Side chains at the interface of a minibinder and a bacterial methyltransferase-family protein

The binder covers a patch of loops and short helical stretches where valines and a tyrosine lie among acidic and basic side chains. This surface belongs to a bacterial methylated-DNA-[protein]-cysteine S-methyltransferase DNA binding domain-containing protein. Every structure and every effect on binding described here is predicted by computation, not measured.

The target sequence is: MPTVSPSIRQKIYALVSRIPEGTVATYGQIAERVGMGPRQVGRALAEMPKGVACPWHRVINARGEVSLRSGSKVAHLKQQRLLEREGVVFRNGRVDLEVYRWHPDV

The starting binder, 72 residues long, is: MSRRERLRRRFLRAIRRARAAATSPEDKRQFAALVRAKDDLGGSGGMTAEEFEALRVEAERLLRLFRRRAAQ

Folding the sequences together gives this model.
């Protein structure tokens, strides 16, 4: 089973750390910039060591939904609450990506 | 480019600026109401040119308000 290499993992964490408070990025946005697939990005964030100060909660799926930890409603609620404290609005479990998606290239 | 698309782009620029200026809890509550209004109109796919213009005016009002509060 291939793990994400340490250098790729560090690129993911560094990029995610640039997402501003009150904005979100999709797994695909991160994946494109680091040259990986969206599932590998999700895996790297899910396997992030304790003590790493990375705003993983700002990464959501392409439908605007929190989906970081599969099968865990508690983790989804925690992610949603973190984003709501930053001013991100959820409607029917989704974030309006036109309003909240990070555009790092502009 | 159509009038509707021009107004959609102006609206999106304004709402993103208001988002960025909303720093206090009160600012964020007022900004959230604007986002909900957009959602209630069916989002960008469901909004007319007139609706984009109306919500753009509101987004700009909120931006000025948030900036004034931040300057105090």
């Amino acid at each position: 089973m291939p793990t994400v290499s340490p250098s790729i993992r560090q690129k993911i964490y560094a990029l995610v750390s640039r997402i501003p408070e009150g904005t979100v990025a999709t797994y695909g946005q991160i994946a494109e910039r680091v040259g990986m697939g969206p599932r590998q990005v999700g895996r790297a964030l899910a396997e992030m060591p304790k003590g790493v100060a990375c705003p993983w909660h700002r990464v959501i799926n392409a439908r605007g939904e929190v989906s970081l930890r599969s099968g865990s409603k508690v983790a989804h609620l925690k992610q949603q609450r973190l984003l709501e404290r930053e001013g991100v609005v959820f409607r029917n479990g989704r974030v309006d990506l036109e309003v909240y998606r990070w555009h790092p290239d502009v | 480019m159509s009038r509707r698309e021009r107004l959609r782009r102006r609206f999106l620029r304004a709402i993103r600026r208001a988002r960025a200026a909303a720093t206090s809890p009160e600012d964020k509550r007022q900004f959230a109401a604007l986002v909900r209004a957009k959602d209630d109109l069916g989002g960008s796919g469901g909004m007319t040119a007139e609706e984009f213009e109306a919500l753009r005016v509101e987004a700009e009002r909120l931006l000025r308000l948030f900036r004034r509060r931040a300057a105090q």

The binder meets the target with its first and second helices. Each variant is made from the working design, meaning the best so far, and is compared with it.

What does D27S/Q30E/S44R, all in the binder's second helix, do? Predicted binding is much stronger, and this becomes the working design. Binder positions 27 and 30 make no lasting contact before or after, while position 44 gives up a hydrogen bond to target E98. Binder K38 also loses its salt bridge to that glutamate, and binder K28 its contact with target G87. These losses do not explain the gain, and no single substitution can be credited.

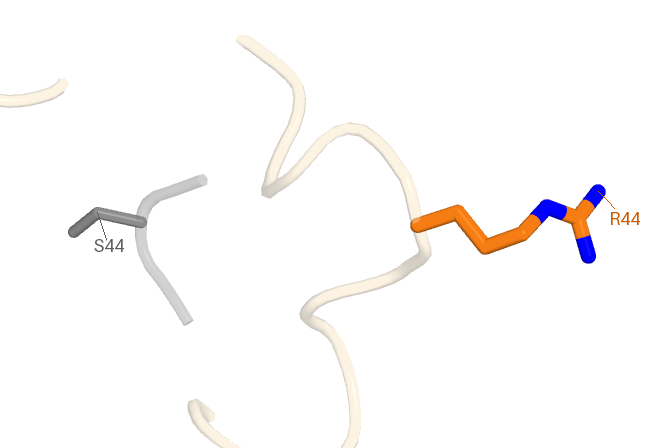
S44R, with the old binder laid onto the new pose, the old side chain gray and the new one orange; target residues, blue in the close-ups, are too distant to appear here. Throughout, dashed lines are the polar contacts of just the one model drawn; only those that persist from model to model count as bonds in the text.

How does D39Q, in the second helix, fare? It comes out behind in the prediction. Glutamine removes a negative charge near target D96 and still rests against target R91, and binder K38 regains its salt bridge to target E98. However, a backbone hydrogen bond with target R91 disappears, which may outweigh those benefits. The aspartate stays.

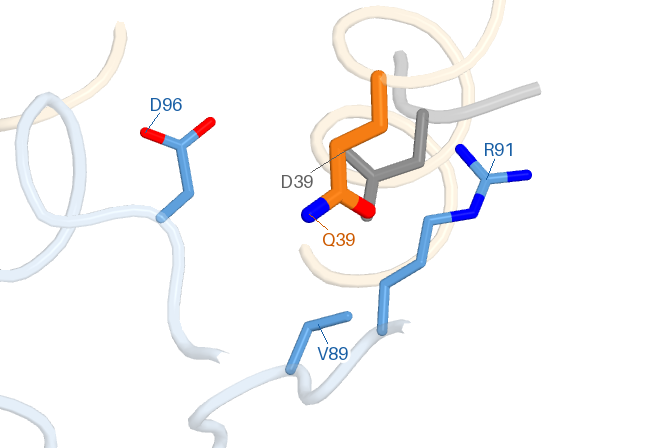
D39Q with target V89, R91 and D96.

What follows from F31W in the same helix? Predicted affinity is far lower. The binder's phenylalanine lies against target Y100, and with tryptophan there is no reliable bound arrangement. The larger ring system probably does not fit the available space, and phenylalanine is kept.

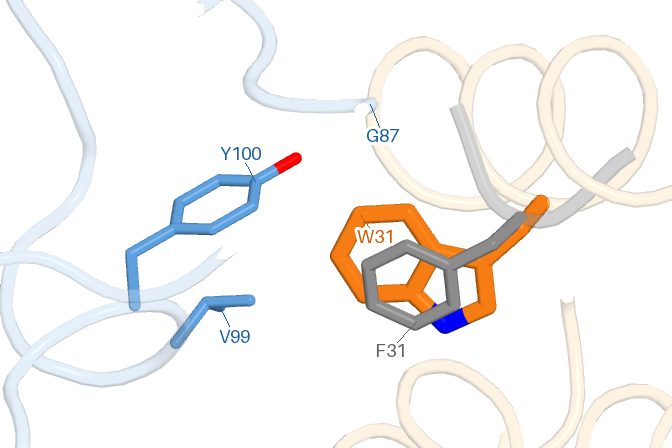
F31W with target G87, V99 and Y100.

What is the effect of R16V in the first helix? The variant underperforms badly in silico and is dropped. Arginine donates a hydrogen bond to the backbone of target E98, whereas the valine variant cannot be placed on the target with confidence. A short, nonpolar side chain cannot supply that bond, and valine is also less suited to a helix, so either effect could contribute.

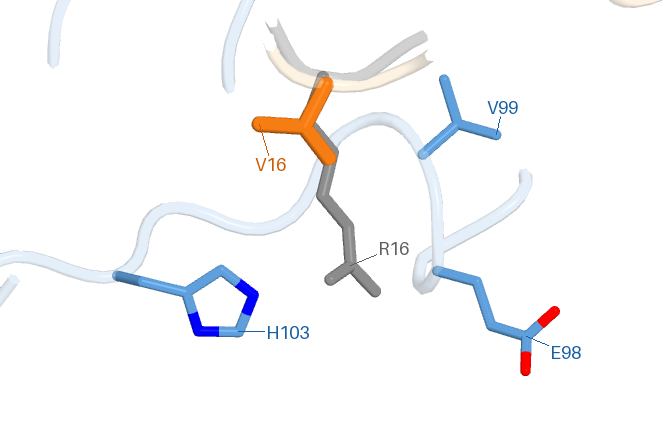
R16V with target E98, V99 and H103.

How does the charge reversal R8E, also in the first helix, compare? Predicted binding is weaker, so arginine remains. Binder R8 forms a salt bridge with target E98, while the glutamate finds no stable partner. Losing the attraction between opposite charges is the likely cost.

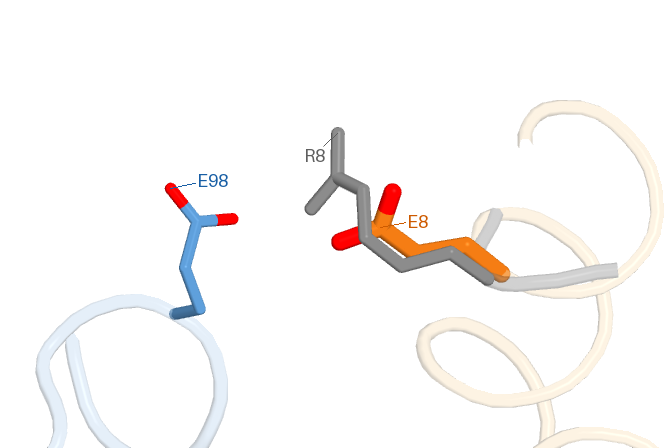
R8E with target E98.

What happens with A32Q in the second helix? It comes out ahead in the prediction and joins the working design. Alanine only grazes target G87 and V89. Glutamine settles against both and hydrogen bonds to the backbone of target E84 and V88, while binder K28 recovers its contact with target G87. The longer side chain appears to bring its amide within reach of backbone groups that a methyl group cannot use.

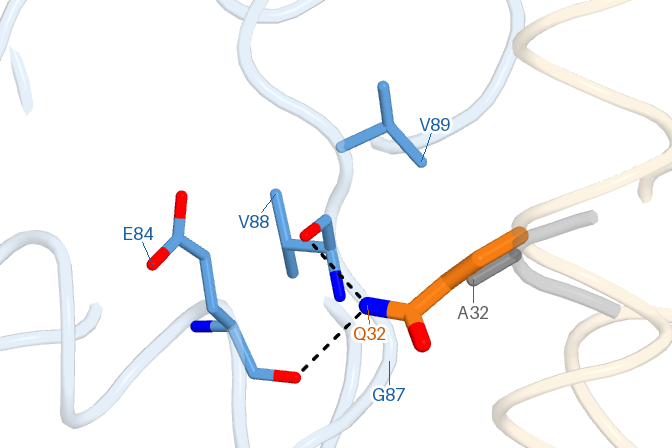
A32Q with target E84, G87, V88 and V89.

One helical turn along, what does R36D do? Predicted affinity is much lower, and the substitution is discarded. Binder R36 leans on target V89, a reminder that arginine has a hydrocarbon stem as well as a charge. With aspartate, the binder's placement becomes uncertain. Shorter reach or a negative charge facing a rather acidic patch could be responsible.

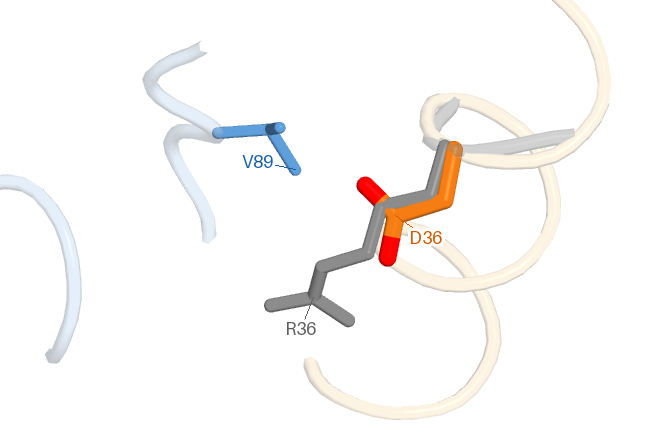
R36D with target V89, the variant laid onto the earlier design's pose.

How does G43D, further along the second helix, fare? It outperforms the working design by a wide margin in silico and is carried forward. Glycine has no persistent contact, but aspartate forms a salt bridge with target R91, which already pairs with binder D40. Gathering more negative charge around this arginine plausibly accounts for the gain.

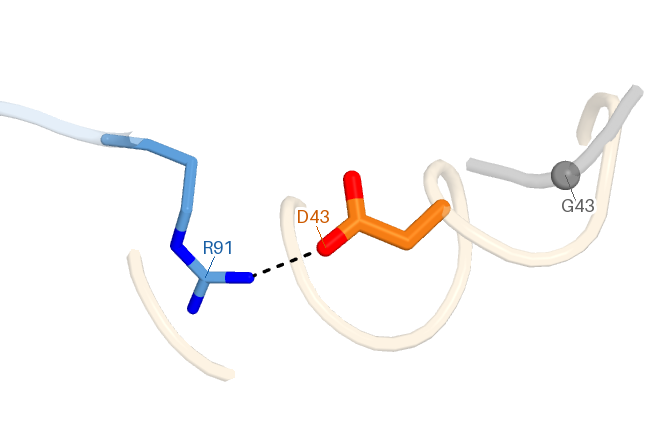
G43D with target R91.

What comes of R8M in the first helix? Predicted binding is far weaker, and arginine is retained. Methionine is long but uncharged, so it cannot keep the salt bridge to target E98, and no dependable complex emerges. Together with R8E, this suggests that the positive charge matters. The contacts do not explain why methionine costs more than glutamate did in an earlier working design.

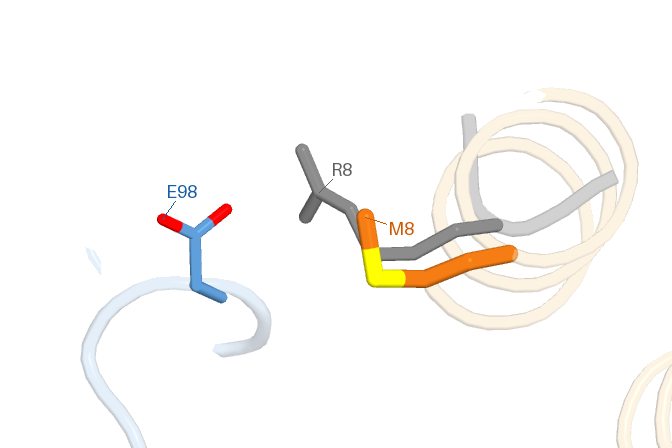
R8M with target E98.

What does I15V, in the same helix, change? Predicted affinity is about the same, and the working design keeps isoleucine. Both side chains touch target V99, and in the variant binder F31 reaches that valine too. The site seems to tolerate a slightly smaller hydrophobic residue.

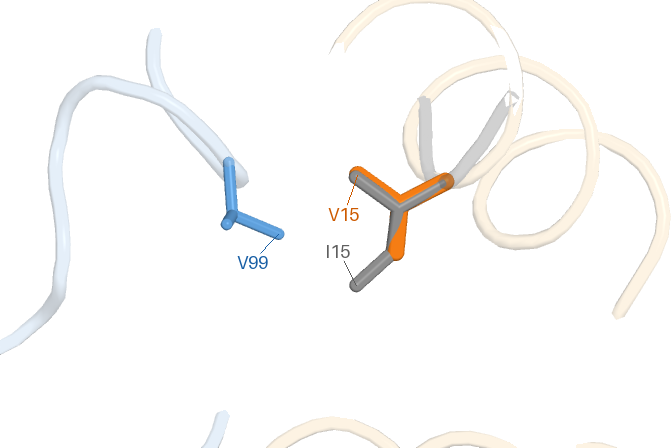
I15V with target V99.

How does R36E in the second helix turn out? It falls far behind in the prediction and is set aside. Where arginine lay against target V89, glutamate leaves the binder without a well-defined position. Glutamate is longer than aspartate yet fares similarly, which suggests that an acid is unwelcome here or that arginine's particular packing is needed.

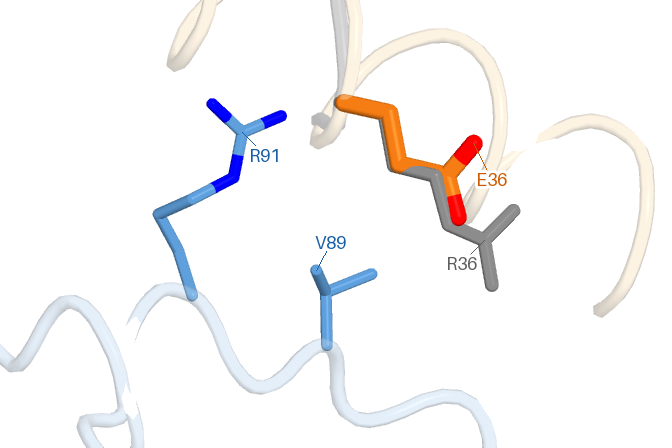
R36E with target V89 and R91, the variant laid onto the earlier design's pose.

What is the result of K38N, also in the second helix? Predicted binding is much weaker, so lysine stays. Its charged tip pairs with target D96 while the side chain also lies against target V99. Asparagine holds neither contact, presumably because it lacks both the charge and the length.

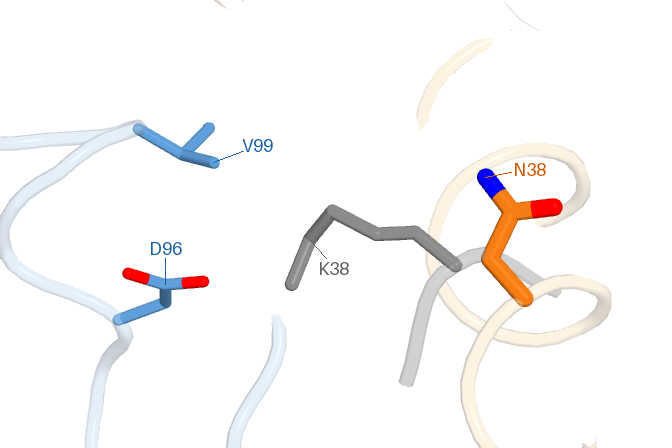
K38N with target D96 and V99.

What does reversing a second-helix charge with D43K do? The variant underperforms in silico, and aspartate is kept. Lysine still touches target R91, but the salt bridge is gone and like charges now sit together. This supports the inference that the benefit at binder position 43 comes from complementary charge more than from filling space.

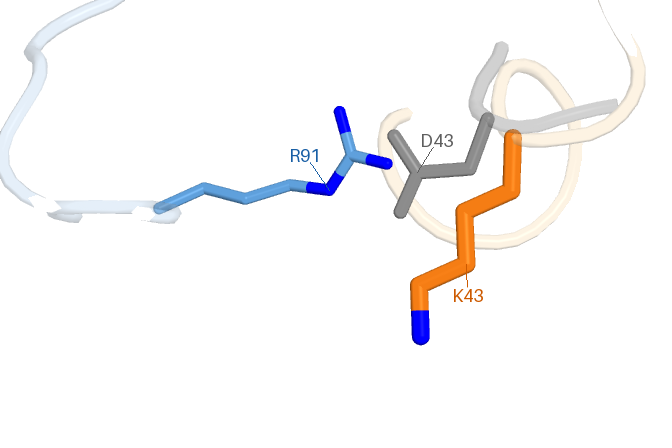
D43K with target R91.

How does I15V/Q32S/V35L, spanning both helices, compare? Predicted affinity is far lower, and none of these substitutions is adopted. In the working design, binder I15 touches target V99, binder Q32 bonds to the backbone of target E84 and V88, and binder V35 nestles against target V89 and Y100. The variant has no trustworthy bound structure. Since I15V alone made little difference, suspicion falls on serine's short reach or leucine's extra bulk, but their effects cannot be separated.

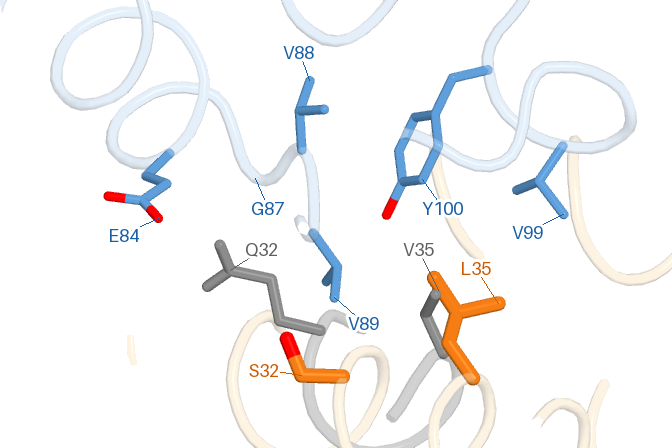
V35L and Q32S with target E84, G87, V88, V89, V99 and Y100.

What happens with R19L/D40Y/D43W, again across both helices? It comes out far behind in the prediction and is not kept. Binder R19 had contacted target T23 and Y100 and bonded to the backbone of target V99, while binder D40 and D43 had paired with target R91. How the variant would sit on the target is unclear. Exchanging those acids for bulky aromatics is a plausible cause, though no substitution is tested alone here.

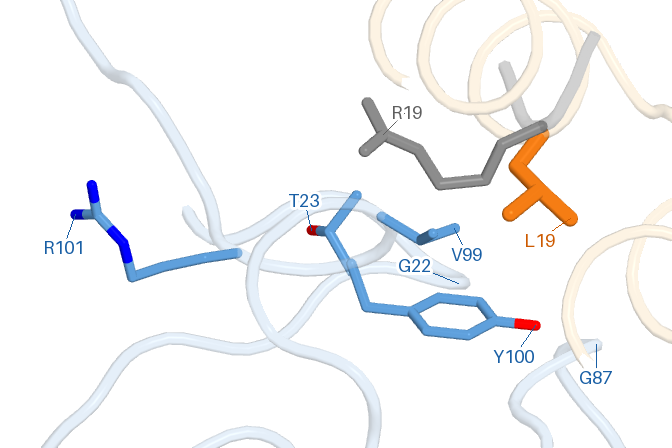
R19L with target G22, T23, G87, V99, Y100 and R101, the variant laid onto the earlier design's pose.

What is the effect of R19M in the first helix? Predicted binding is essentially unchanged, and arginine remains. Methionine keeps the contacts with target T23 and Y100 and trades the hydrogen bond to the backbone of target V99 for packing against that residue. Binder K28 also gains a hydrogen bond to the backbone of target E86. A long, flexible side chain may matter more than charge at binder position 19.

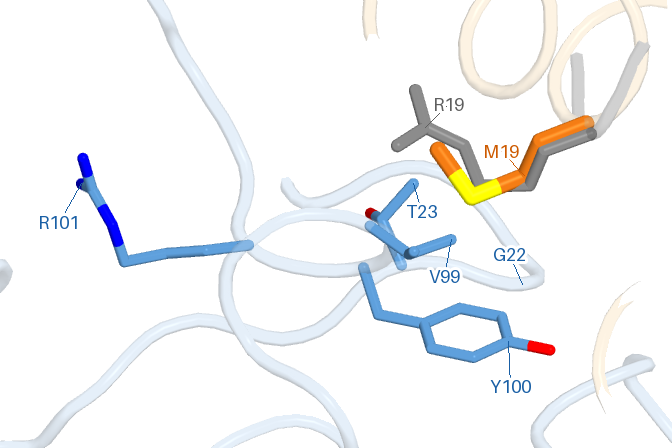
R19M with target G22, T23, V99, Y100 and R101.

How does F31W fare now that the second helix carries A32Q and G43D? It again underperforms severely in silico and is rejected. Phenylalanine's contact with target Y100 gives way to a complex that cannot be modelled reliably. The same result in two backgrounds strengthens the inference that tryptophan is too large for this site.

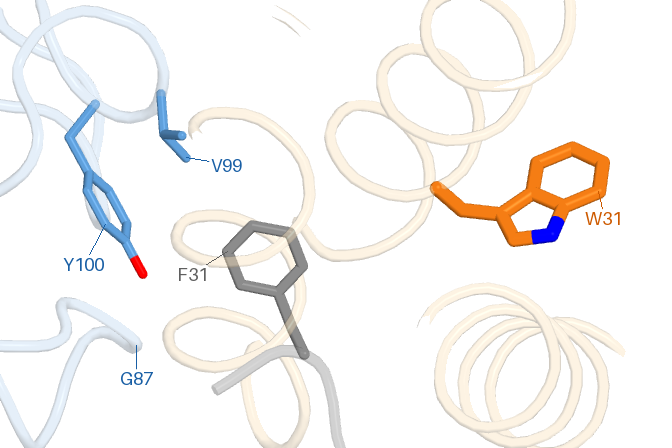
F31W with target G87, V99 and Y100, the variant laid onto the earlier design's pose.

What does Q32R, at the neighboring position, do? Predicted affinity is much lower, so glutamine stays. Glutamine fits against target G87 and V89 and bonds to the backbone of target E84 and V88, whereas the arginine variant finds no convincing placement. Arginine can also donate hydrogen bonds, so the preference for glutamine over both it and alanine probably reflects the size and geometry of the neutral amide side chain.

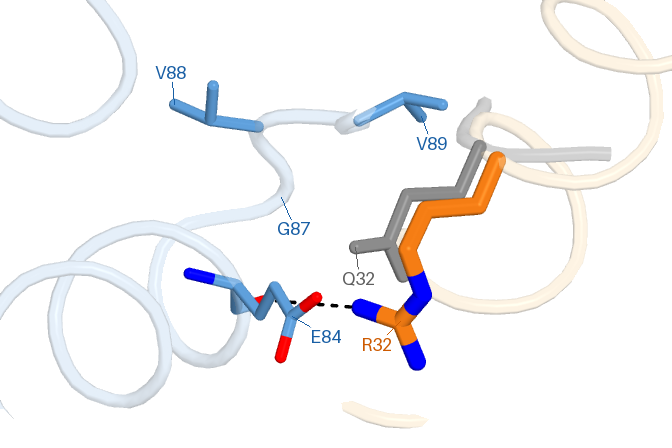
Q32R with target E84, G87, V88 and V89.

The best design overall carries D27S/Q30E/A32Q/G43D/S44R, and its predicted binding is far stronger than that of the starting binder, with a confidently modelled interface. Its sequence is: MSRRERLRRRFLRAIRRARAAATSPESKREFQALVRAKDDLGDRGGMTAEEFEALRVEAERLLRLFRRRAAQ

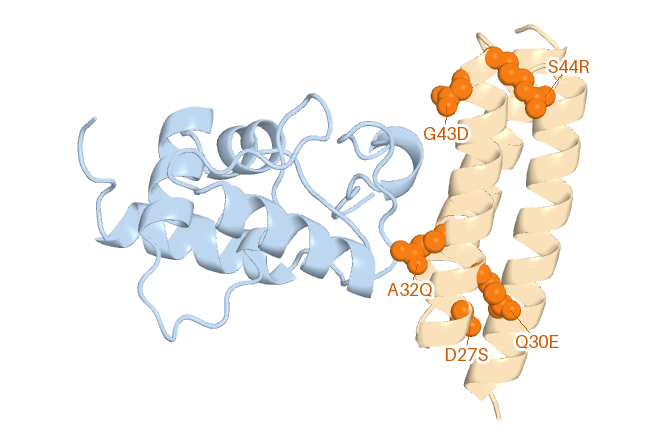
The whole final complex, with the target pale blue, the binder pale orange and the side chains that differ from the start as orange spheres.

The predictions favor a binder that covers target V89, V99 and Y100 with hydrophobic side chains of moderate size: phenylalanine at binder position 31, isoleucine or valine at 15, and valine at 35, although that position is never varied alone. Arginine or methionine serves at binder position 19. Beside this center, they favor glutamine at binder position 32 to reach the backbone of target E84 and V88, and arginine at binder position 16 to reach the backbone of target E98.

Around these contacts, the predictions favor charges matched to their local partners: binder R8 with target E98, binder K38 with target D96, and binder D40 and D43 with target R91. They also favor keeping binder R36 against target V89 and binder D39 against target R91, and they support D27S/Q30E/S44R as a group, for reasons the contacts leave open. On the binder, they argue against tryptophan at 31, arginine at 32, an acid at 36, lysine at 43, and giving up the long basic side chains at 8, 16 and 38.